Fitting a nanobody to a helical face of acylphosphatase

A binder to this site has to satisfy two kinds of chemistry at once. The target, an acylphosphatase from Eubacteriales, presents leucines and phenylalanines on neighbouring helices, bordered by charged side chains and exposed backbone. Covering the hydrocarbon sheds water favourably, but any polar group buried along the way needs a new partner.

Target sequence: MRFHIIFSGRVQRVGFRLEIEQLALRLKLTGWIKNLEDGNVEMEIQGMKNKIDFLLEFMNSLRRIKINHMQKDIRSVLNQEQEFKII

Starting nanobody: QVQLQESGGGLVQAGGSLRLSCAASGNIYSNSIMGWYRQAPGKERELVAGIESDGTAFYADSVKGRFTISRDNAKNTVYLQMNSLKPEDTAVYYCAVIQDDPSNSYRSYTYWGQGTQVTVSS

Co-folded model of the target and the binder:
């Protein structure tokens, strides 16, 4: 399963992208994450839905980070994607 | 259908230890994450720890170094060893299982226990 997500809140300059990258690698998820000029963060993430759901829940357990809103949309799977990148 | 039963909660002095257990009945798949959440009065429920079937463990910042999650796949049981307990750890602790439908990877299910009270006195 693949999602496109826009995160709003205290999500830039708080280690958000690094935490997600580390989680995605441990959960065997692939995709990419980047900062947007408006202060939001954009991500595409792919793998098992329960692992993606857990990743999102785990990010809420970190004190430095505050996710106020997620805009989440389904995307087509990329069959040969094998890594998770900060871009 | 999954049913979860927590045990091991109670009253303990600060600096003490408790071990929580949660036994699951029903179909627990190899894709499952078993975990512990907690909710203190007046606060939102928060993730404490999670563990995959291969033993890969995840910890919230507030409990790293003090709590250890483990899992016995033969018994479908997850454990939380809680050491160096603080009054801030006082909460109802909930067991959870998060797993995908093996016939449809677009659908995940979360199952919850009824909770067990942990109270840490100063």
């Amino acid at each position: 399963m693949r999602f496109h997500i826009i995160f709003s809140g205290r999500v830039q300059r708080v280690g958000f992208r690094l935490e997600i990258e580390q989680l995605a690698l441990r959960l065997k998820l692939t995709g990419w994450i980047k900062n947007l000029e408006d202060g939001n963060v954009e991500m595409e993430i792919q793998g098992m839905k329960n692992k993606i759901d857990f990743l999102l829940e785990f990010m809420n357990s970190l004190r430095r980070i505050k996710i106020n809103h997620m805009q989440k949309d389904i995307r087509s799977v990329l069959n040969q994607e094998q890594e998770f990148k900060i871009i | 259908q999954v049913q979860l039963q927590e045990s091991g909660g109670g009253l303990v002095q600060a600096g003490g230890s408790l071990r929580l257990s949660c036994a699951a009945s029903g179909n627990i798949y190899s894709n499952s994450i078993m975990g512990w959440y907690r909710q203190a009065p007046g606060k939102e429920r928060e993730l404490v720890a999670g563990i995959e079937s291969d033993g890969t463990a995840f910890y919230a910042d507030s409990v790293k170094g003090r709590f250890t999650i483990s899992r016995d796949n033969a018994k479908n049981t997850v454990y939380l060893q809680m050491n160096s307990l603080k009054p801030e750890d006082t909460a109802v602790y909930y067991c959870a299982v998060i797993q995908d439908d093996p016939s449809n990877s677009y659908r995940s299910y979360t199952y919850w226990g009824q909770g067990t009270q942990v109270t840490v006195s100063s």

Residues are numbered sequentially along each chain, without an antibody numbering scheme. All structures and outcomes here were computed, and nothing was measured at the bench.

In the starting model, the nanobody's F58, in CDR2, lay among target L23, R26, L27, F54 and F58, with framework L47 also against the two target phenylalanines. CDR1 and CDR3 gathered around target residues 48 to 51. Each step mutated the best design so far, the parent, and was compared with it.

The first step, I33->T/Y106->I, scored far below the starting design. Binder I33, in CDR1, had rested on target K51 and F54, and Y106, in CDR3, on target M1. Threonine offers an aromatic ring less hydrocarbon to lean on, which may have mattered, but the mutant could not be placed reliably on the target, so its contacts are unknown.

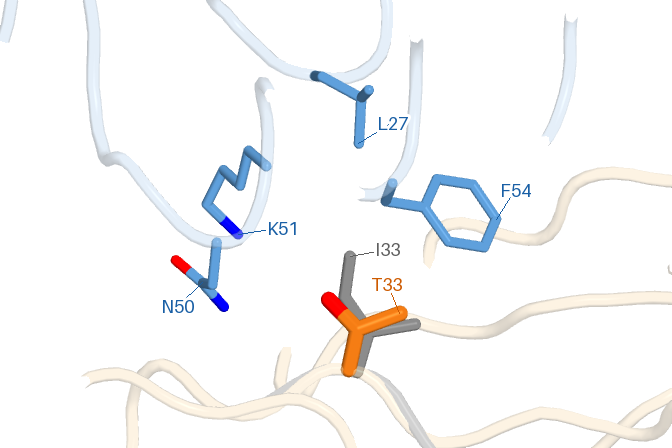
I33->T beside target K51 and F54, with the old side chain gray, the new one orange and target residues blue. Only one of the repeated predictions is pictured each time, with dashes for its possible hydrogen bonds; the description keeps to bonds found in a majority of the models.

With I98->V/D100->E, both in CDR3, computed binding went down sharply. Binder I98 had lain against target N50 and made a backbone hydrogen bond to it, while D100 bonded to the backbone of target K49 and N50. Glutamate's extra methylene could have pushed the carboxylate past those partners, though again there was no trustworthy complex to inspect.

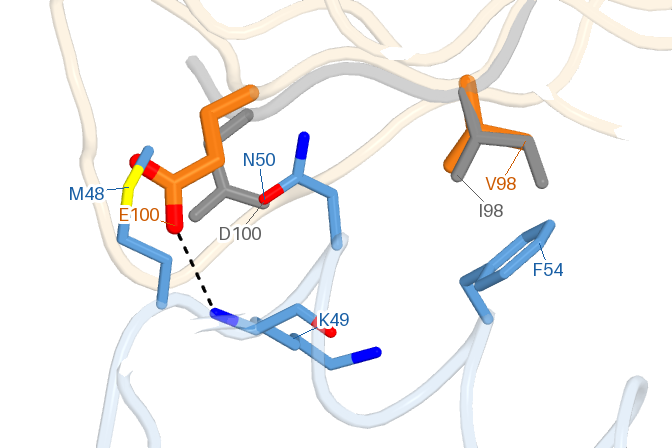
D100->E and I98->V near target M48, K49 and N50.

E52->L/R107->S was superior by the score and became the parent. In CDR2, E52 had formed a salt bridge with target K51; leucine gave that up and packed against both K51 and target L27. A lysine has a long hydrocarbon stem, and covering it along with a leucine may be worth more than an exposed ion pair. CDR3 position 107 only grazed target K49 before and after, but removing a positive charge there could also have helped.

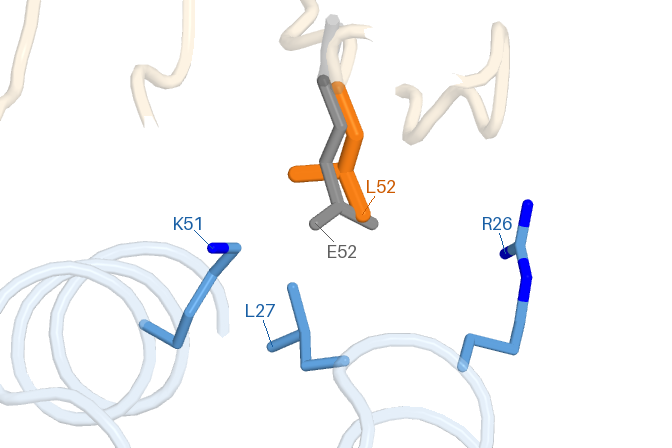
E52->L with target R26, L27 and K51.

Predicted binding was stronger again after D100->S/N104->S, and both mutations were kept. In the parent, D100 had packed on target N50 and bonded to its backbone; serine made a hydrogen bond to N50 without the packing. Position 104, also in CDR3, had no lasting contact either way. Binder S105 gained a backbone-to-backbone hydrogen bond with target K49, while N31 lost one to target K51. Perhaps the smaller residues let the loop settle differently.

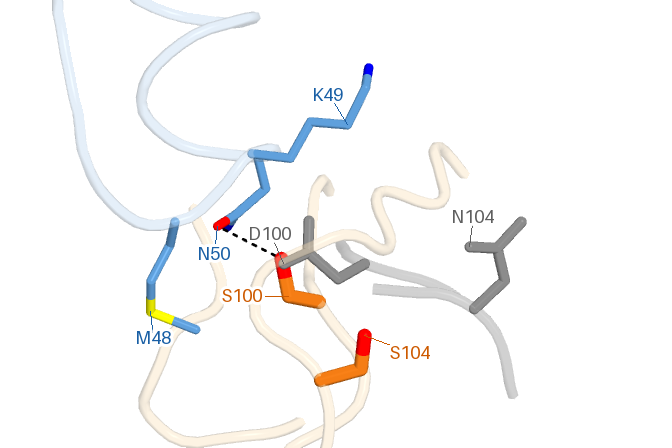
D100->S and N104->S near target M48, K49 and N50.

I98->P/P102->Y scored far below this parent. Proline still touched target N50, but the backbone hydrogen bond from position 98 vanished, as one might expect of a residue with no amide hydrogen. CDR3 position 102 stayed clear of the target, although moving a proline from there to 98 could have reshaped the loop. Framework D61 also lost its backbone bond with target S61.

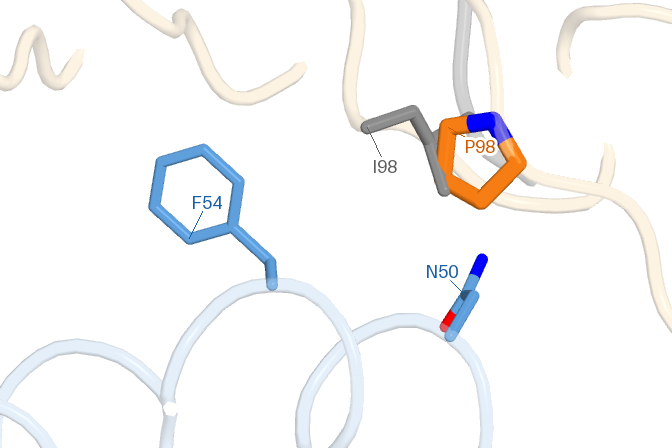
I98->P with target N50 and F54.

The CDR3 pair S105->A/S108->N lowered computed binding. S105 had packed on target M48 and bonded to the K49 backbone, whereas alanine merely brushed target M1 and K49. N108 kept the serine's contacts with target K49 and N50 and its hydrogen bond to D53, and binder S100 gained a bond to the N50 backbone. The visible loss was therefore at 105, where the hydroxyl may help hold the main chain in position.

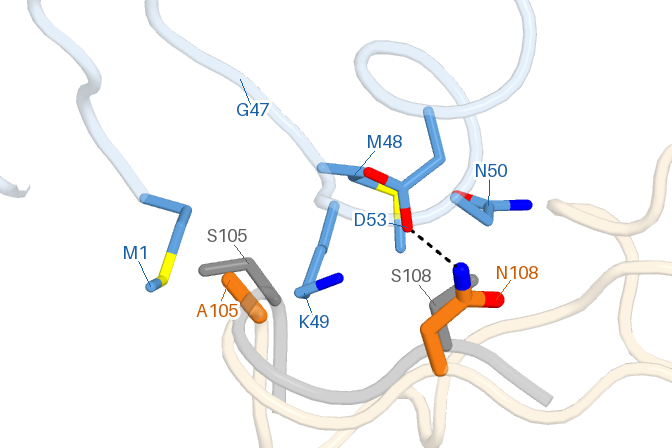
S108->N and S105->A among target M1, M48, K49, N50 and D53.

S100->N/S103->R left predicted binding about level, and the parent stayed. In place of serine's hydrogen bond to target N50, asparagine bonded to that residue's backbone and packed on M48 and N50. However, binder S108 lost its bond to target D53, so gains and losses may have cancelled. CDR3 position 103 found no steady partner as serine or arginine.

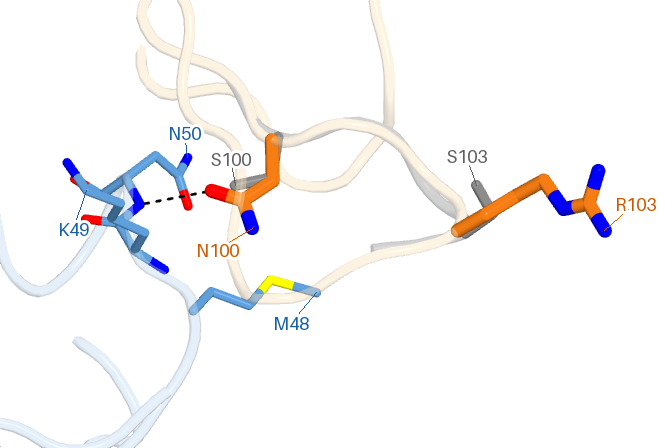
S100->N and S103->R near target M48, K49 and N50.

S32->Y/S105->D was far inferior by the score. CDR1 position 32 only skimmed target N50 with either residue. Aspartate at 105, like alanine, lost the M48 packing and the K49 backbone bond, and extra contacts between binder S100 and target N50 did not compensate. Both replacements of S105 thus undid the same interactions, though the tyrosine may share the blame here.

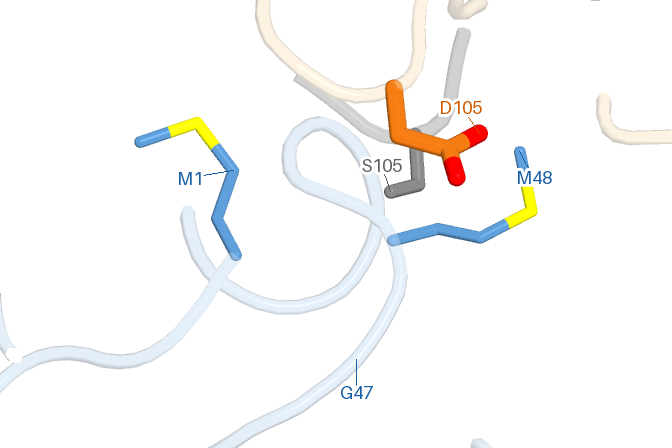
S105->D near target M1, G47 and M48.

Predicted binding was weaker with S100->D/S107->T. The restored aspartate packed on target N50 and bonded to the K49 and N50 backbone, while T107 scarcely reached K49. Binder N31 regained its bond to target K51, and S105 lost its bond to K49, reversing the earlier exchange. This suggests that serine at 100 suits the loop better than aspartate, even though aspartate makes more contacts of its own.

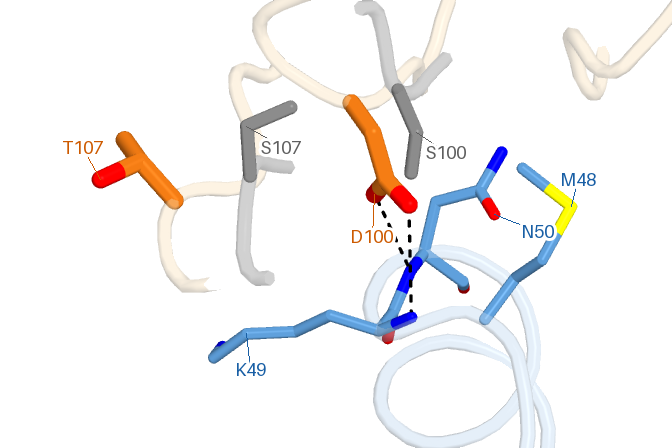
S100->D and S107->T near target M48, K49 and N50.

I98->V/Y106->R scored about the same as the parent and was not adopted. Valine preserved both the packing and the backbone bond at target N50, and arginine lay on target M1 as tyrosine had. Since valine was tolerated here, glutamate at 100 looks the likelier culprit in the second step, although the parent differed then.

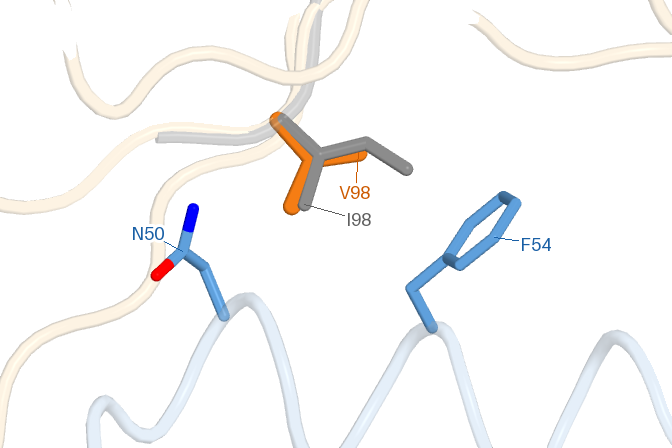
I98->V with target N50 and F54.

Computed binding fell steeply with Y59->G/S100->M. Methionine spread over target M48, K49 and N50 but gave up serine's hydrogen bond. CDR2 position 59 hardly touched target F58 before or after, yet nearby binder D61 lost its hydrogen bonds to target S61 and R63 and its packing on R63. Glycine may have loosened that segment, so there were plausible costs in both places.

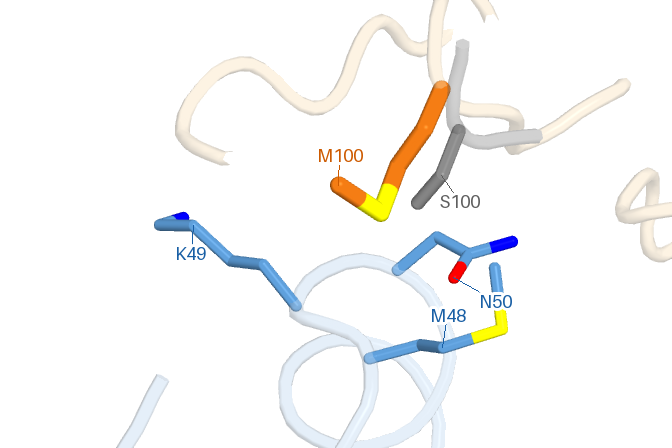
S100->M against target M48, K49 and N50.

I98->T/Y106->S scored above the parent and replaced it. Threonine retained isoleucine's packing and backbone bond at target N50, and serine still touched target M1. The contacts do not explain the gain. Threonine keeps the branched shape while adding polarity next to an asparagine, which may suit it, but neither mutation was tested alone.

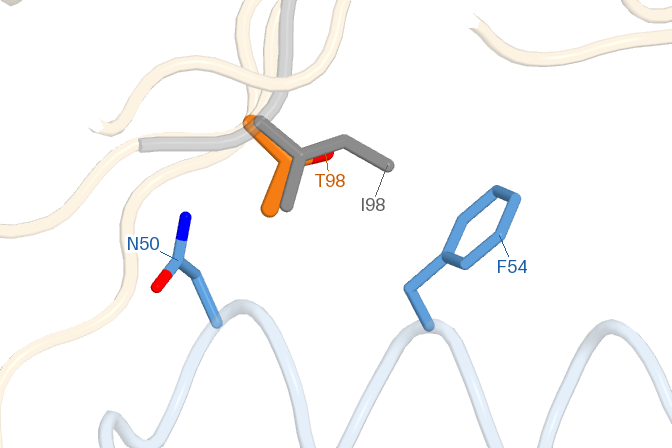
I98->T with target N50 and F54.

Against the new parent, S106->G/S108->H weakened predicted binding. Glycine lost hold of target M1, and histidine kept only the K49 contact, giving up target N50 and the hydrogen bond to D53. Binder S105 came away from target M48 and K49, and L52 from K51. A bulky ring and a more flexible backbone may together have unseated CDR3.

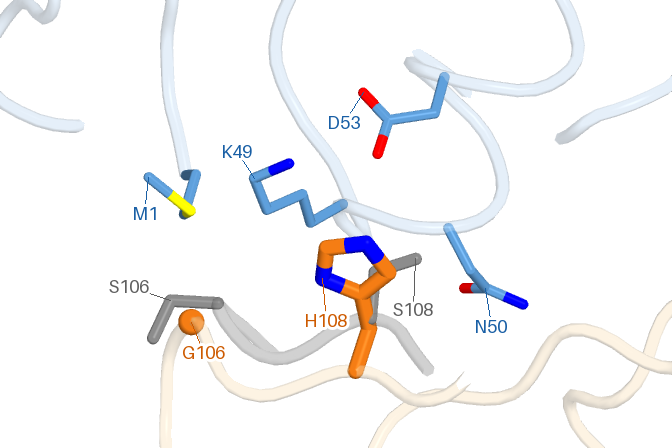
S108->H and S106->G near target M1, K49, N50 and D53.

F58->Y/S106->Y sent computed binding far down. Binder Y58 still packed on target L23, F54 and F58 but lost R26 and L27. Its neighbour A57 lost a backbone bond to target R26, and L52 lost contact with K51. Y106 touched target M1, as serine had and as tyrosine did in earlier parents. I would suspect mainly the added hydroxyl at 58, which a snug, oily pocket might accommodate only by shifting the ring.

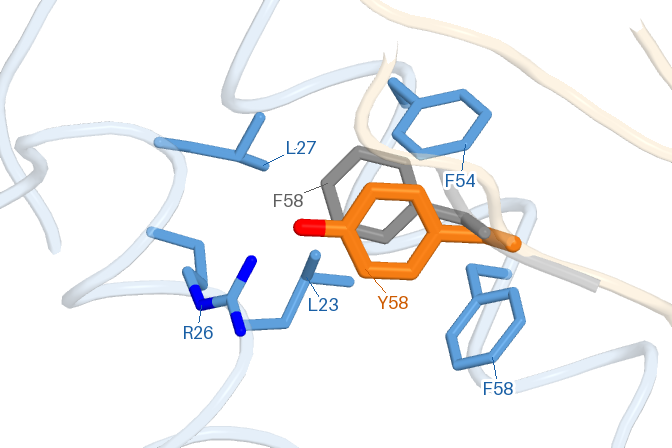
Binder F58->Y among target L23, R26, L27, F54 and F58.

Y59->P/S108->D was inferior by the score. D108 formed a salt bridge with target K49 and bonded to the N50 backbone, but it put a negative charge beside target D53, serine's former hydrogen-bond partner. Repulsion may have offset the new bonds, and binder S105 also lost its M48 and K49 contacts. Position 59 remained marginal to target F58, but as with glycine there, binder D61 lost its backbone bond with target S61.

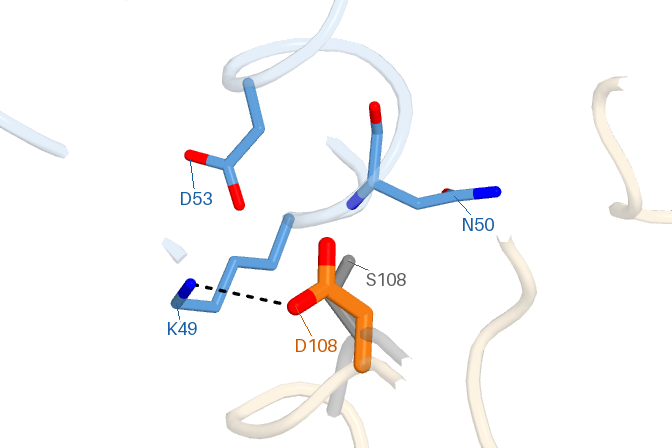
S108->D with target K49, N50 and D53.

N31->V/Y59->I scored below the parent. In CDR1, valine kept asparagine's packing on target M48 and its backbone bond to N50, while I59, like the tyrosine, made little contact with target F58. Binder L52 slipped off target K51, and S100 gained a bond to the N50 backbone. These small shifts offer no clear explanation, although every design that replaced Y59 scored lower, hinting at a supporting role in the fold.

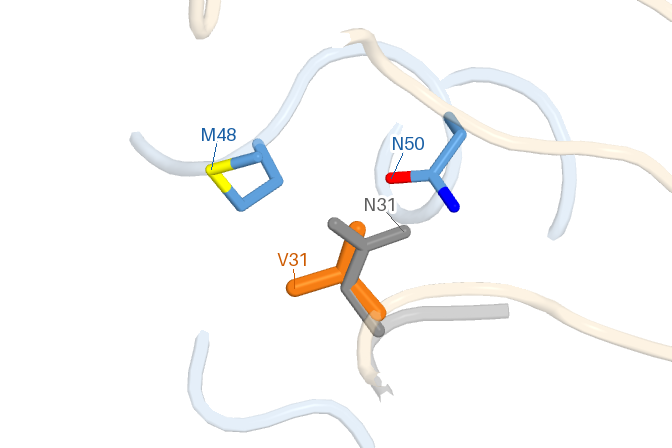
N31->V near target M48 and N50.

The best design overall carried E52->L/I98->T/D100->S/N104->S/Y106->S/R107->S. It scored far above the starting nanobody, with a confidently modelled interface.

Final nanobody: QVQLQESGGGLVQAGGSLRLSCAASGNIYSNSIMGWYRQAPGKERELVAGILSDGTAFYADSVKGRFTISRDNAKNTVYLQMNSLKPEDTAVYYCAVTQSDPSSSSSSYTYWGQGTQVTVSS

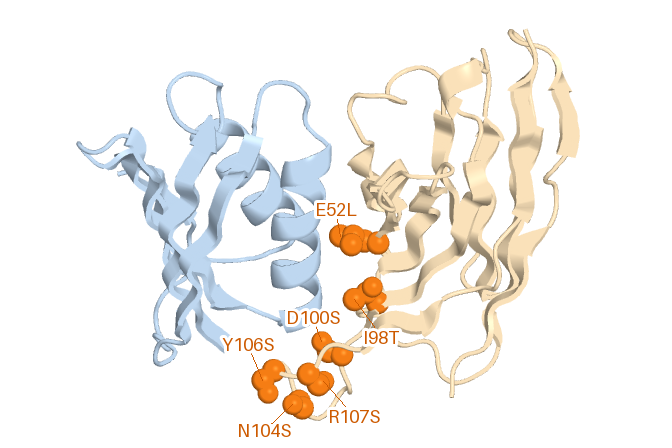
The whole final complex, with the target pale blue, the binder pale orange and side chains that differ from the start as orange spheres.

On the target's hydrophobic patch, the predictions favor phenylalanine at binder position 58, flanked by L47 and I33 against the target's aromatic rings and by leucine at 52 across target L27 and K51. Around this core, binder A57 bonds to target R26, Y37 to E57, and D61 to the backbone of S61 and R63, with Y59 probably best left in place.

Along target M48 to D53, they favor small, neutral, polar side chains and well-placed backbone: binder N31, T98 and S100 at target N50, S105 at M48 and K49, and S108 at D53. Position 106 touched target M1 with varied side chains, though not as glycine. Since mutations came in pairs, the cautions are inferences, but the predictions argue against a hydroxyl on the ring at 58, proline at 98, long or acidic residues at 100, replacing S105, and bulk or negative charge at 108.